The starting design is a helical minibinder of 92 residues, set against a CS domain-containing protein from Trichuris.

Target sequence: MSSVANNFSFPVCTTPWGFWWQTVGEVNIEIDIPKPVKASQIAAKILPGKIAFSVDGEVLLEGELFAPVHAEESVWTLEKGTMLRIMLSKASNSRSKGWSSLFADGSYAPDALTYDKMEKSLVLERFQVDNPAMDFSDAELSGNYHDGGPDLPS

Starting binder sequence: SAKDLIKAFNWYLENKDKLTEKERDTLVAAMWQKLVKKLGLTPKEGLKASEEEVRRRAKELGVSEEDIEKVIAQFKYLQEEFAKVVEKEANQ

Modelled complex:
């Protein structure tokens, strides 16, 4: 988790199988498995340019990654047999731009508003590194900025 | 603290020409939100607050006489810049 990470503070890209999000150094994926399984039933492959996850021969998620990862630093876990969590360690310094999709072919790309929030979240994460005495984790990224903007939701 | 906000703001001023417009807007919004929260201002109050009101609130928080003018300058800068950020997003 990055230094600015909090539960549900990062913009997420919702997908049919779950969701993914990113920090400057990581891509995080959560996959819902409808019926509980054991870790031994999961076939997992993490390569620098590709991932492939299946349970009992049924593909959960597979594709060529948007950008390279450090396979040896990337991990996965299975919570309660129903939530597969994958953390991919980004191989390049990504301080300039984030992943605009999960896979190189454009699959699981966030919509424009979500991607805009993702980019802003990465900017704020880098700012936090340069100003560690400040805690910007509660900052709104866009919209009405809740208590900082002109209008509140509802 | 007020000194930490002033330090972060000075960093921003020293580096803003190296940032894109989106990056500047993001940092302006983040600093603004932190500042108004510290001053006990609501969203509407912050956009409308006078220099005198901000000075009073900063003194109540114990901001030193040395730092008062820096806080006022920071507030006025961010108030104007954040209004622009909101206007741009409303027009998107």

The binder's second helix lies along a target helix bearing Lys120, Val123 and Phe127, and continues across the following loop, past Phe136 and Asp138. Its first helix covers the target's Phe127 and Met134, while its third and fifth meet the loop from target Tyr145 to Pro150. All structures and effects here come from computational prediction, and none has been confirmed by experiment.

Each variant is built on the incumbent, the best design so far, and compared with it. Replacements are always in the binder.

## Glycine at 29

Ala29, in the second helix, rests against target Tyr145. What happens when Ala29→Gly takes away its methyl group?

The score is essentially unchanged, and the starting design stays. Glycine makes no lasting contact with the target, so this small touch on the ring seems dispensable.

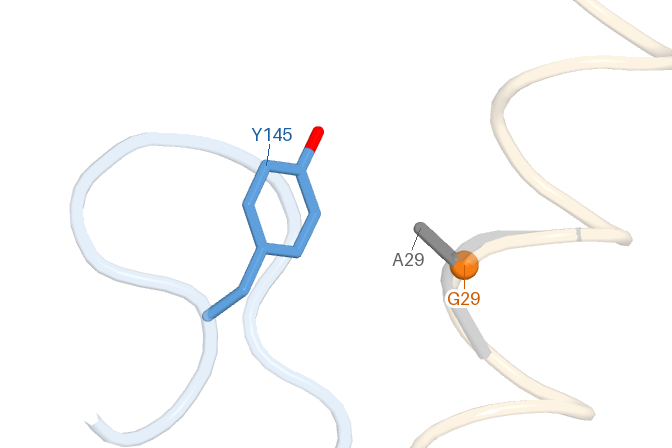
Ala29→Gly beside target Tyr145, with the old side chain gray, the new one orange and target residues blue. The close-ups each come from a single predicted structure, whose polar contacts are dashed; the text counts only contacts that most of the models share.

## Methionine at 23

Glu23, early in the second helix, leans on target Val123. How does Glu23→Met fare against that nonpolar neighbor?

It is computed to be strongly unfavorable and is dropped. The complex can no longer be modelled with confidence. The charge may matter here, but the contact with valine does not explain so large a loss.

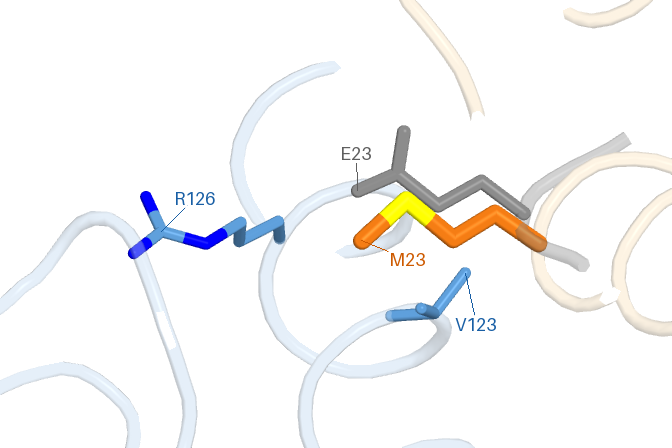
Glu23→Met with target Val123 and Arg126.

## Asparagine at 33

Gln33, in the second helix, touches target Ala139, Glu140 and Tyr145 and hydrogen-bonds to the Glu140 backbone. What does shortening it by Gln33→Asn do?

Predicted binding holds level, so glutamine stays. Asparagine reaches only target Glu140 and lacks the hydrogen bond, which suggests that the bond contributes little.

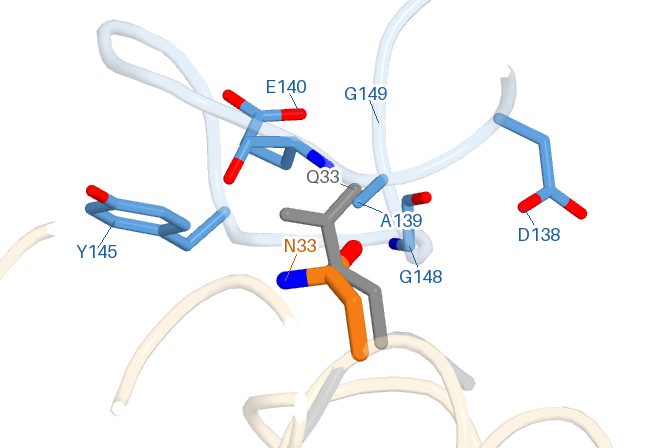
Gln33→Asn near target Ala139, Glu140 and Tyr145.

## Tyrosines at 4 and 22

Asp4, in the first helix, touches target Ala133 and Met134. Lys22, in the second, forms salt bridges with target Asp116 and Glu119. What comes of Asp4→Tyr together with Lys22→Tyr?

The pair is predicted to strengthen binding, and this variant becomes the incumbent. Tyr4 keeps the same neighbors. Tyr22 hydrogen-bonds to the side chain and backbone of target Asp116 and lies across that residue, Glu119, Lys120 and Val123. Binder Glu23 also gains a salt bridge to target Arg95. A ring can cover the carbon stems of charged side chains, which may help, though this variant cannot divide the credit between the tyrosines.

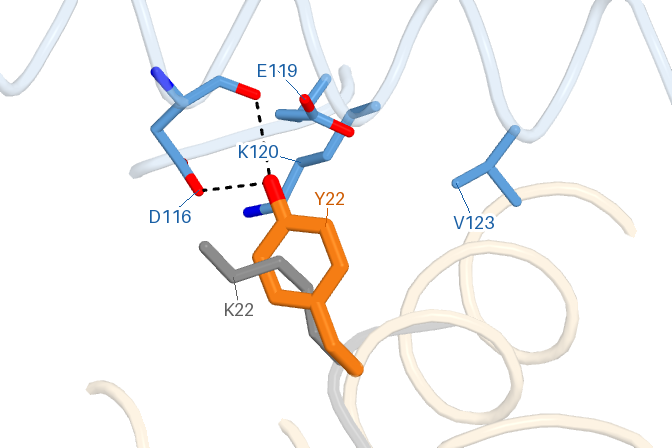
Lys22→Tyr against target Asp116, Glu119, Lys120 and Val123.

## Tryptophan at 22

Tyr22 now spans the target helix from Asp116 to Val123. How does the larger ring of Tyr22→Trp compare?

It is inferior by the score, and tyrosine stays. Tryptophan still touches target Glu119, Lys120 and Val123 but loses Asp116. The salt bridges from binder Glu23 to target Arg95 and binder Glu89 to target Lys120 also disappear, so the extra bulk may unsettle the surrounding fit.

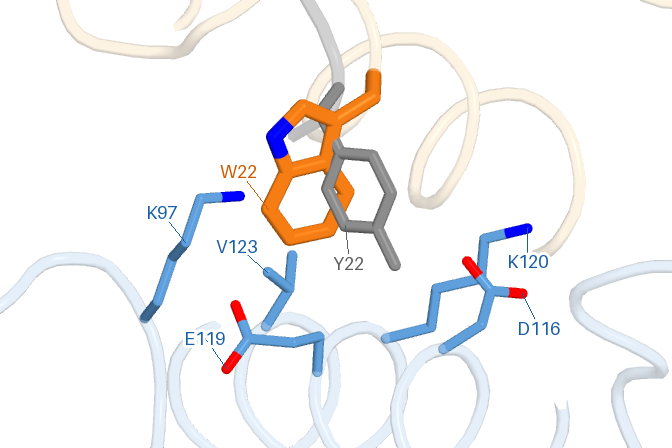
Tyr22→Trp with target Asp116, Glu119, Lys120 and Val123.

## Isoleucine at 86

Val86, in the fifth helix, sits against target Pro150. Does the extra carbon of Val86→Ile matter?

It makes no appreciable difference to the score and is not kept. Isoleucine meets target Tyr145 and Gly149 instead, apparently trading one modest contact patch for another.

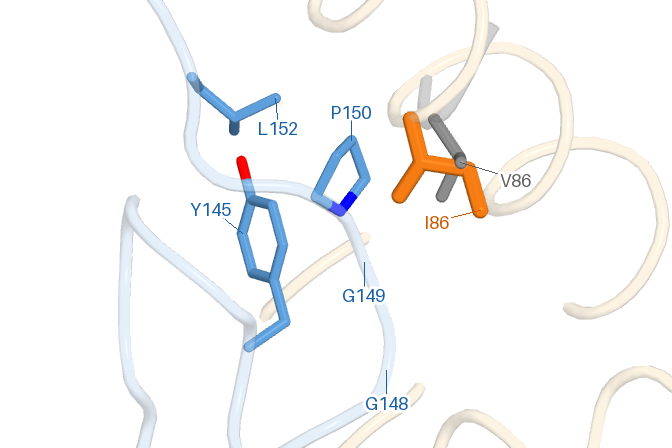
Val86→Ile near target Tyr145, Gly149 and Pro150.

## Glutamate at 90

Ala90, near the end of the fifth helix, only grazes target Leu152. What follows from adding a charge with Ala90→Glu?

The computed effect is neutral, and alanine remains. Glutamate finds no steady partner on the target and probably faces solvent.

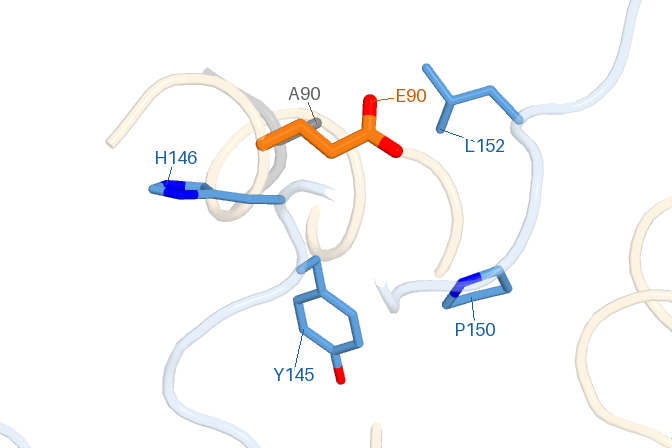
Ala90→Glu near target Pro150 and Leu152.

## Lysine at 22, glutamate at 44

Tyr22 hydrogen-bonds to target Asp116, while Lys44, in the third helix, just brushes target Asp151. What if Tyr22→Lys restores the original residue and Lys44→Glu reverses a charge?

This combination is predicted to weaken binding and is set aside. Lys22 regains its salt bridges to target Asp116 and Glu119 and touches Lys120, but leaves Val123. Glu44 has no stable contact. Exposed salt bridges may be a poor exchange for a ring, although either replacement could be responsible.

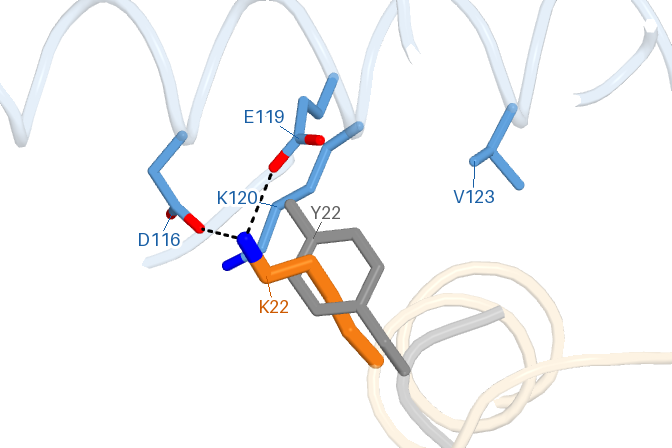
Tyr22→Lys with target Asp116, Glu119, Lys120 and Val123.

## Isoleucine at 26, glutamate at 29

In the second helix, Thr26 nestles among target Lys120, Val123 and Leu124, and Ala29 touches target Tyr145. Where do Thr26→Ile and Ala29→Glu lead?

Together they are computed to be unfavorable, and neither is kept. Ile26 has the same neighbors, and Glu29 adds a hydrogen bond to target Tyr145, but binder Tyr22 loses packing against target Asp116 and Lys120. One or both larger side chains may nudge the helix away.

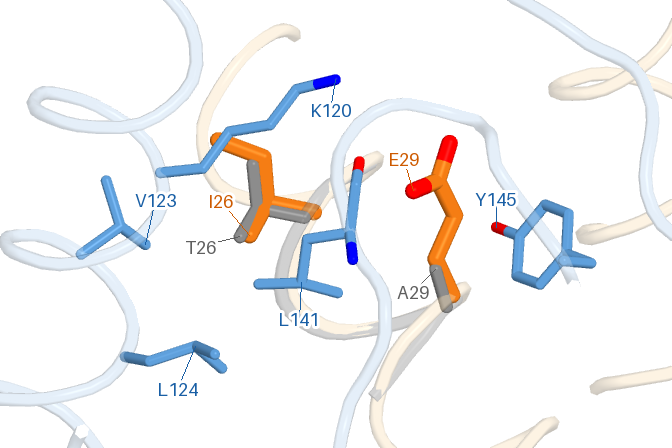
Thr26→Ile and Ala29→Glu with target Lys120, Val123, Leu124 and Tyr145.

## Arginine at 7, histidine at 22

Lys7, in the first helix, skims target Asn131, and Tyr22 covers the stretch from target Asp116 to Val123. How do Lys7→Arg and Tyr22→His perform?

The variant is inferior by the score and is discarded. Arg7 stays as marginal as lysine, while His22 touches only target Lys120. The smaller, more polar ring is the likelier cause, though it is not tested alone.

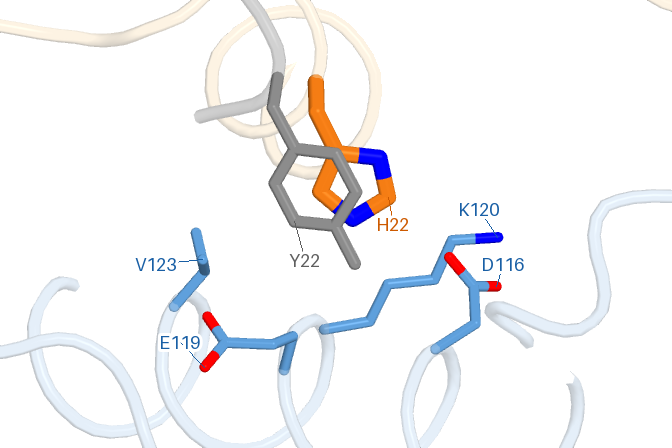
Tyr22→His with target Asp116, Glu119, Lys120 and Val123.

## Phenylalanine at 22, glutamate at 44

Tyr22 offers its hydroxyl to target Asp116, and Lys44 lies at the fringe near target Asp151. What results from Tyr22→Phe with Lys44→Glu?

The variant scores about even with the incumbent, which stays. Phe22 covers target Glu119, Lys120 and Val123 without hydrogen bonds, and Glu44 grazes target Asp147 and Gly148. The earlier, inferior Lys22 variant also carried Glu44, so the difference lies at position 22. A six-membered ring seems to count for more than the hydroxyl.

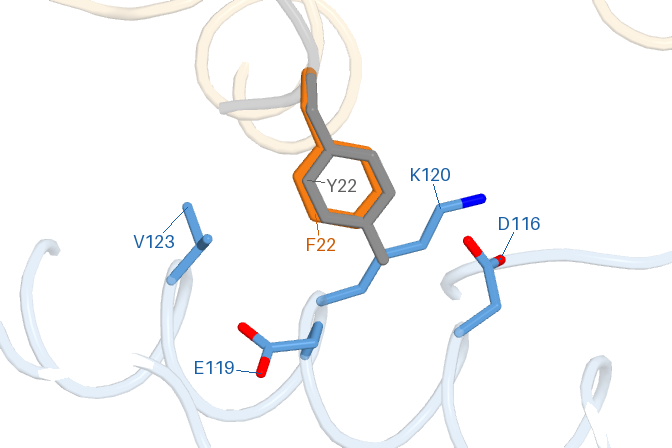
Tyr22→Phe with target Asp116, Glu119, Lys120 and Val123.

## Phenylalanine at 33, leucine at 42

Gln33 touches target Ala139 and hydrogen-bonds to the Glu140 backbone, while Thr42, in a binder loop, just reaches target His146. What do the nonpolar replacements Gln33→Phe and Thr42→Leu bring?

Predicted binding is much the same, and neither is adopted. Phe33 turns to target Tyr145, Gly149 and Pro150, and Leu42 makes no lasting contact. The new packing may simply offset what is given up.

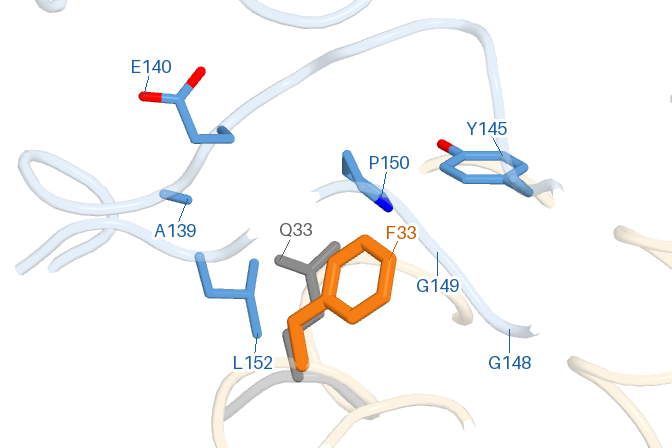
Gln33→Phe near target Glu140, Tyr145, Gly149 and Pro150.

## Glutamine at 30, isoleucine at 85

Ala30, midway along the second helix, faces target Phe136. Val85, in the fifth, lightly touches target Tyr145. What is the effect of Ala30→Gln with Val85→Ile?

The variant is far inferior by the score and is dropped. No reliable bound arrangement emerges. A long polar side chain may fit badly against the target's phenylalanine, but Ile85 cannot be cleared of a role.

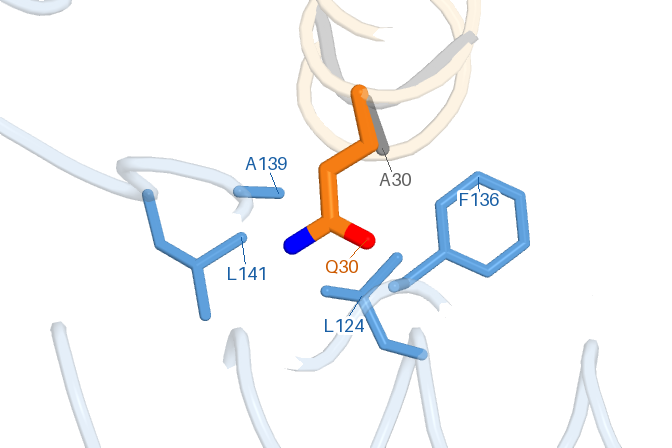
Ala30→Gln, overlaid on the incumbent's pose, with target Leu124, Phe136, Ala139 and Leu141.

## Tryptophan at 44

Lys44 still has only its glancing contact with target Asp151. What does a large ring do here, through Lys44→Trp?

The replacement is computed to be favorable and enters the incumbent. Trp44 hydrogen-bonds to the backbone of target Asn144 and rests on Gly148, while binder Pro43 and Val86 shift onto target Tyr145. Glycine leaves the backbone exposed, which plausibly suits a flat ring that can also donate a hydrogen bond.

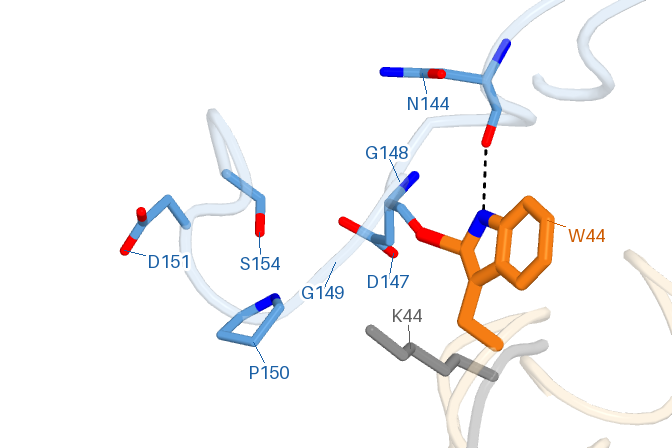
Lys44→Trp near target Asn144, Gly148, Gly149 and Asp151.

## Tyrosine at 19

Leu19, in the loop between the first two helices, is in faint contact with target Arg95. Does Leu19→Tyr change anything?

It proves superior by the score and is carried forward. Tyr19 itself only brushes target Phe127, but binder Tyr12 now settles against that ring. Some contacts vanish, including the salt bridge from binder Glu23 to target Arg95. The benefit may be indirect, and the contacts do not fully explain it.

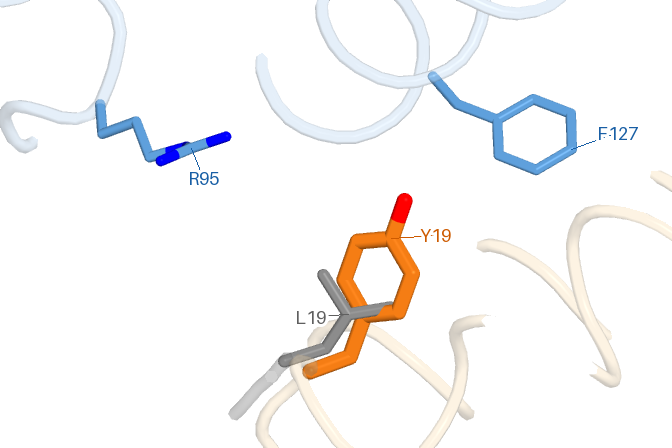
Leu19→Tyr with target Arg95 and Phe127.

## Leucine at 30

Ala30 now touches both Leu124 and Phe136 of the target. How does this hydrophobic spot receive Ala30→Leu?

The replacement is predicted to weaken binding sharply, so alanine stays. Leucine keeps the same neighbors, but binder Tyr4, Tyr12 and Thr26 lose touch with target Met134, Phe127 and Leu124, respectively. Taken with the glutamine variant, this suggests a space too tight for a larger side chain, polar or not.

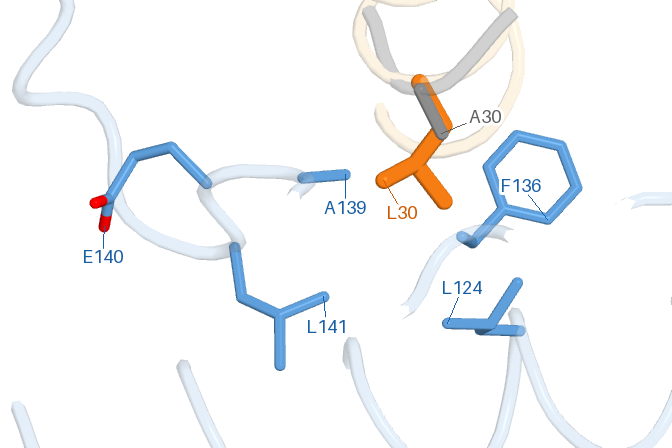
Ala30→Leu with target Leu124, Phe136, Ala139 and Leu141.

## Glutamine at 7

Lys7 remains at the edge of the interface, near target Asn131. Does removing its charge with Lys7→Gln register?

The score scarcely moves, and lysine is retained. Glutamine is just as loosely in touch with target Asn131, so the charge appears unimportant.

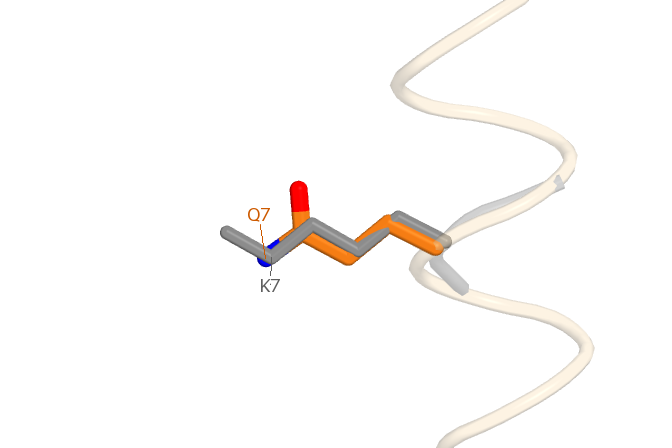
Lys7→Gln, with no target residue close enough to be drawn.

## Tyrosine at 37

Lys37, late in the second helix, forms a salt bridge with target Asp138. What happens when Lys37→Tyr exchanges that for a ring?

The computed result is a tie, and the incumbent stands. Tyr37 makes only fleeting contact with target Asp138, Tyr145 and His146. The bridge seems expendable, perhaps because binder Lys34 also pairs with that aspartate.

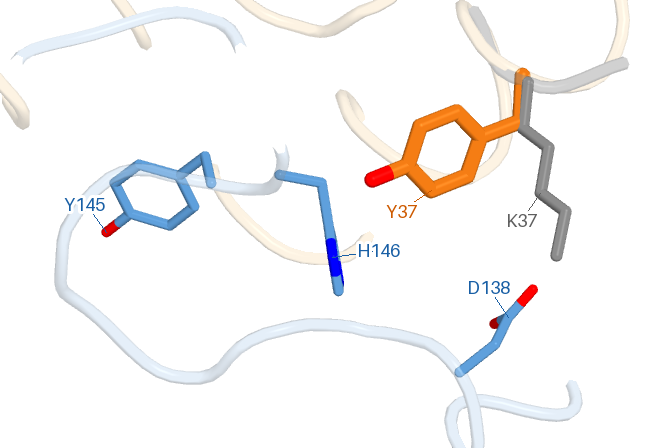
Lys37→Tyr near target Asp138, Tyr145 and His146.

## The resulting design

The best design overall carries Asp4→Tyr, Leu19→Tyr, Lys22→Tyr and Lys44→Trp. It is far superior to the start by the score, and its interface is predicted with confidence.

Final binder sequence: SAKYLIKAFNWYLENKDKYTEYERDTLVAAMWQKLVKKLGLTPWEGLKASEEEVRRRAKELGVSEEDIEKVIAQFKYLQEEFAKVVEKEANQ

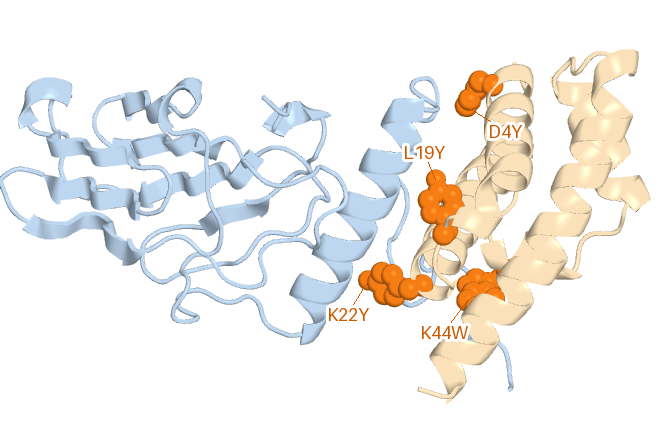
The final complex, with the target pale blue, the binder pale orange and the side chains that differ from the start as orange spheres.

## What this target wants

The predictions favor a close fit on the target's hydrophobic patch of Val123, Leu124, Phe127, Met134 and Phe136. Binder Leu5, Ala8, Trp11, Tyr12, Leu27 and Lys34 help cover it, though none of them is varied here. Within this core, the predictions favor alanine at binder position 30 and glutamate over methionine at 23.

Around the core, they favor aromatic side chains on the binder: tyrosine or phenylalanine at 22 against the target helix, tryptophan at 44 against the target loop at Asn144, and tyrosine at 19 near target Phe127. Tyr4 accompanies a gain but is never tested alone. Binder positions 7, 33, 37, 86 and 90 tolerate the replacements tried, without computed benefit.

The predictions argue against added bulk at binder position 30, against enlarging 26 and 29 together, and against tryptophan, lysine or probably histidine at 22. A new hydrogen bond or salt bridge is no guarantee of stronger predicted binding, and it seems to matter less than how the side chain fits.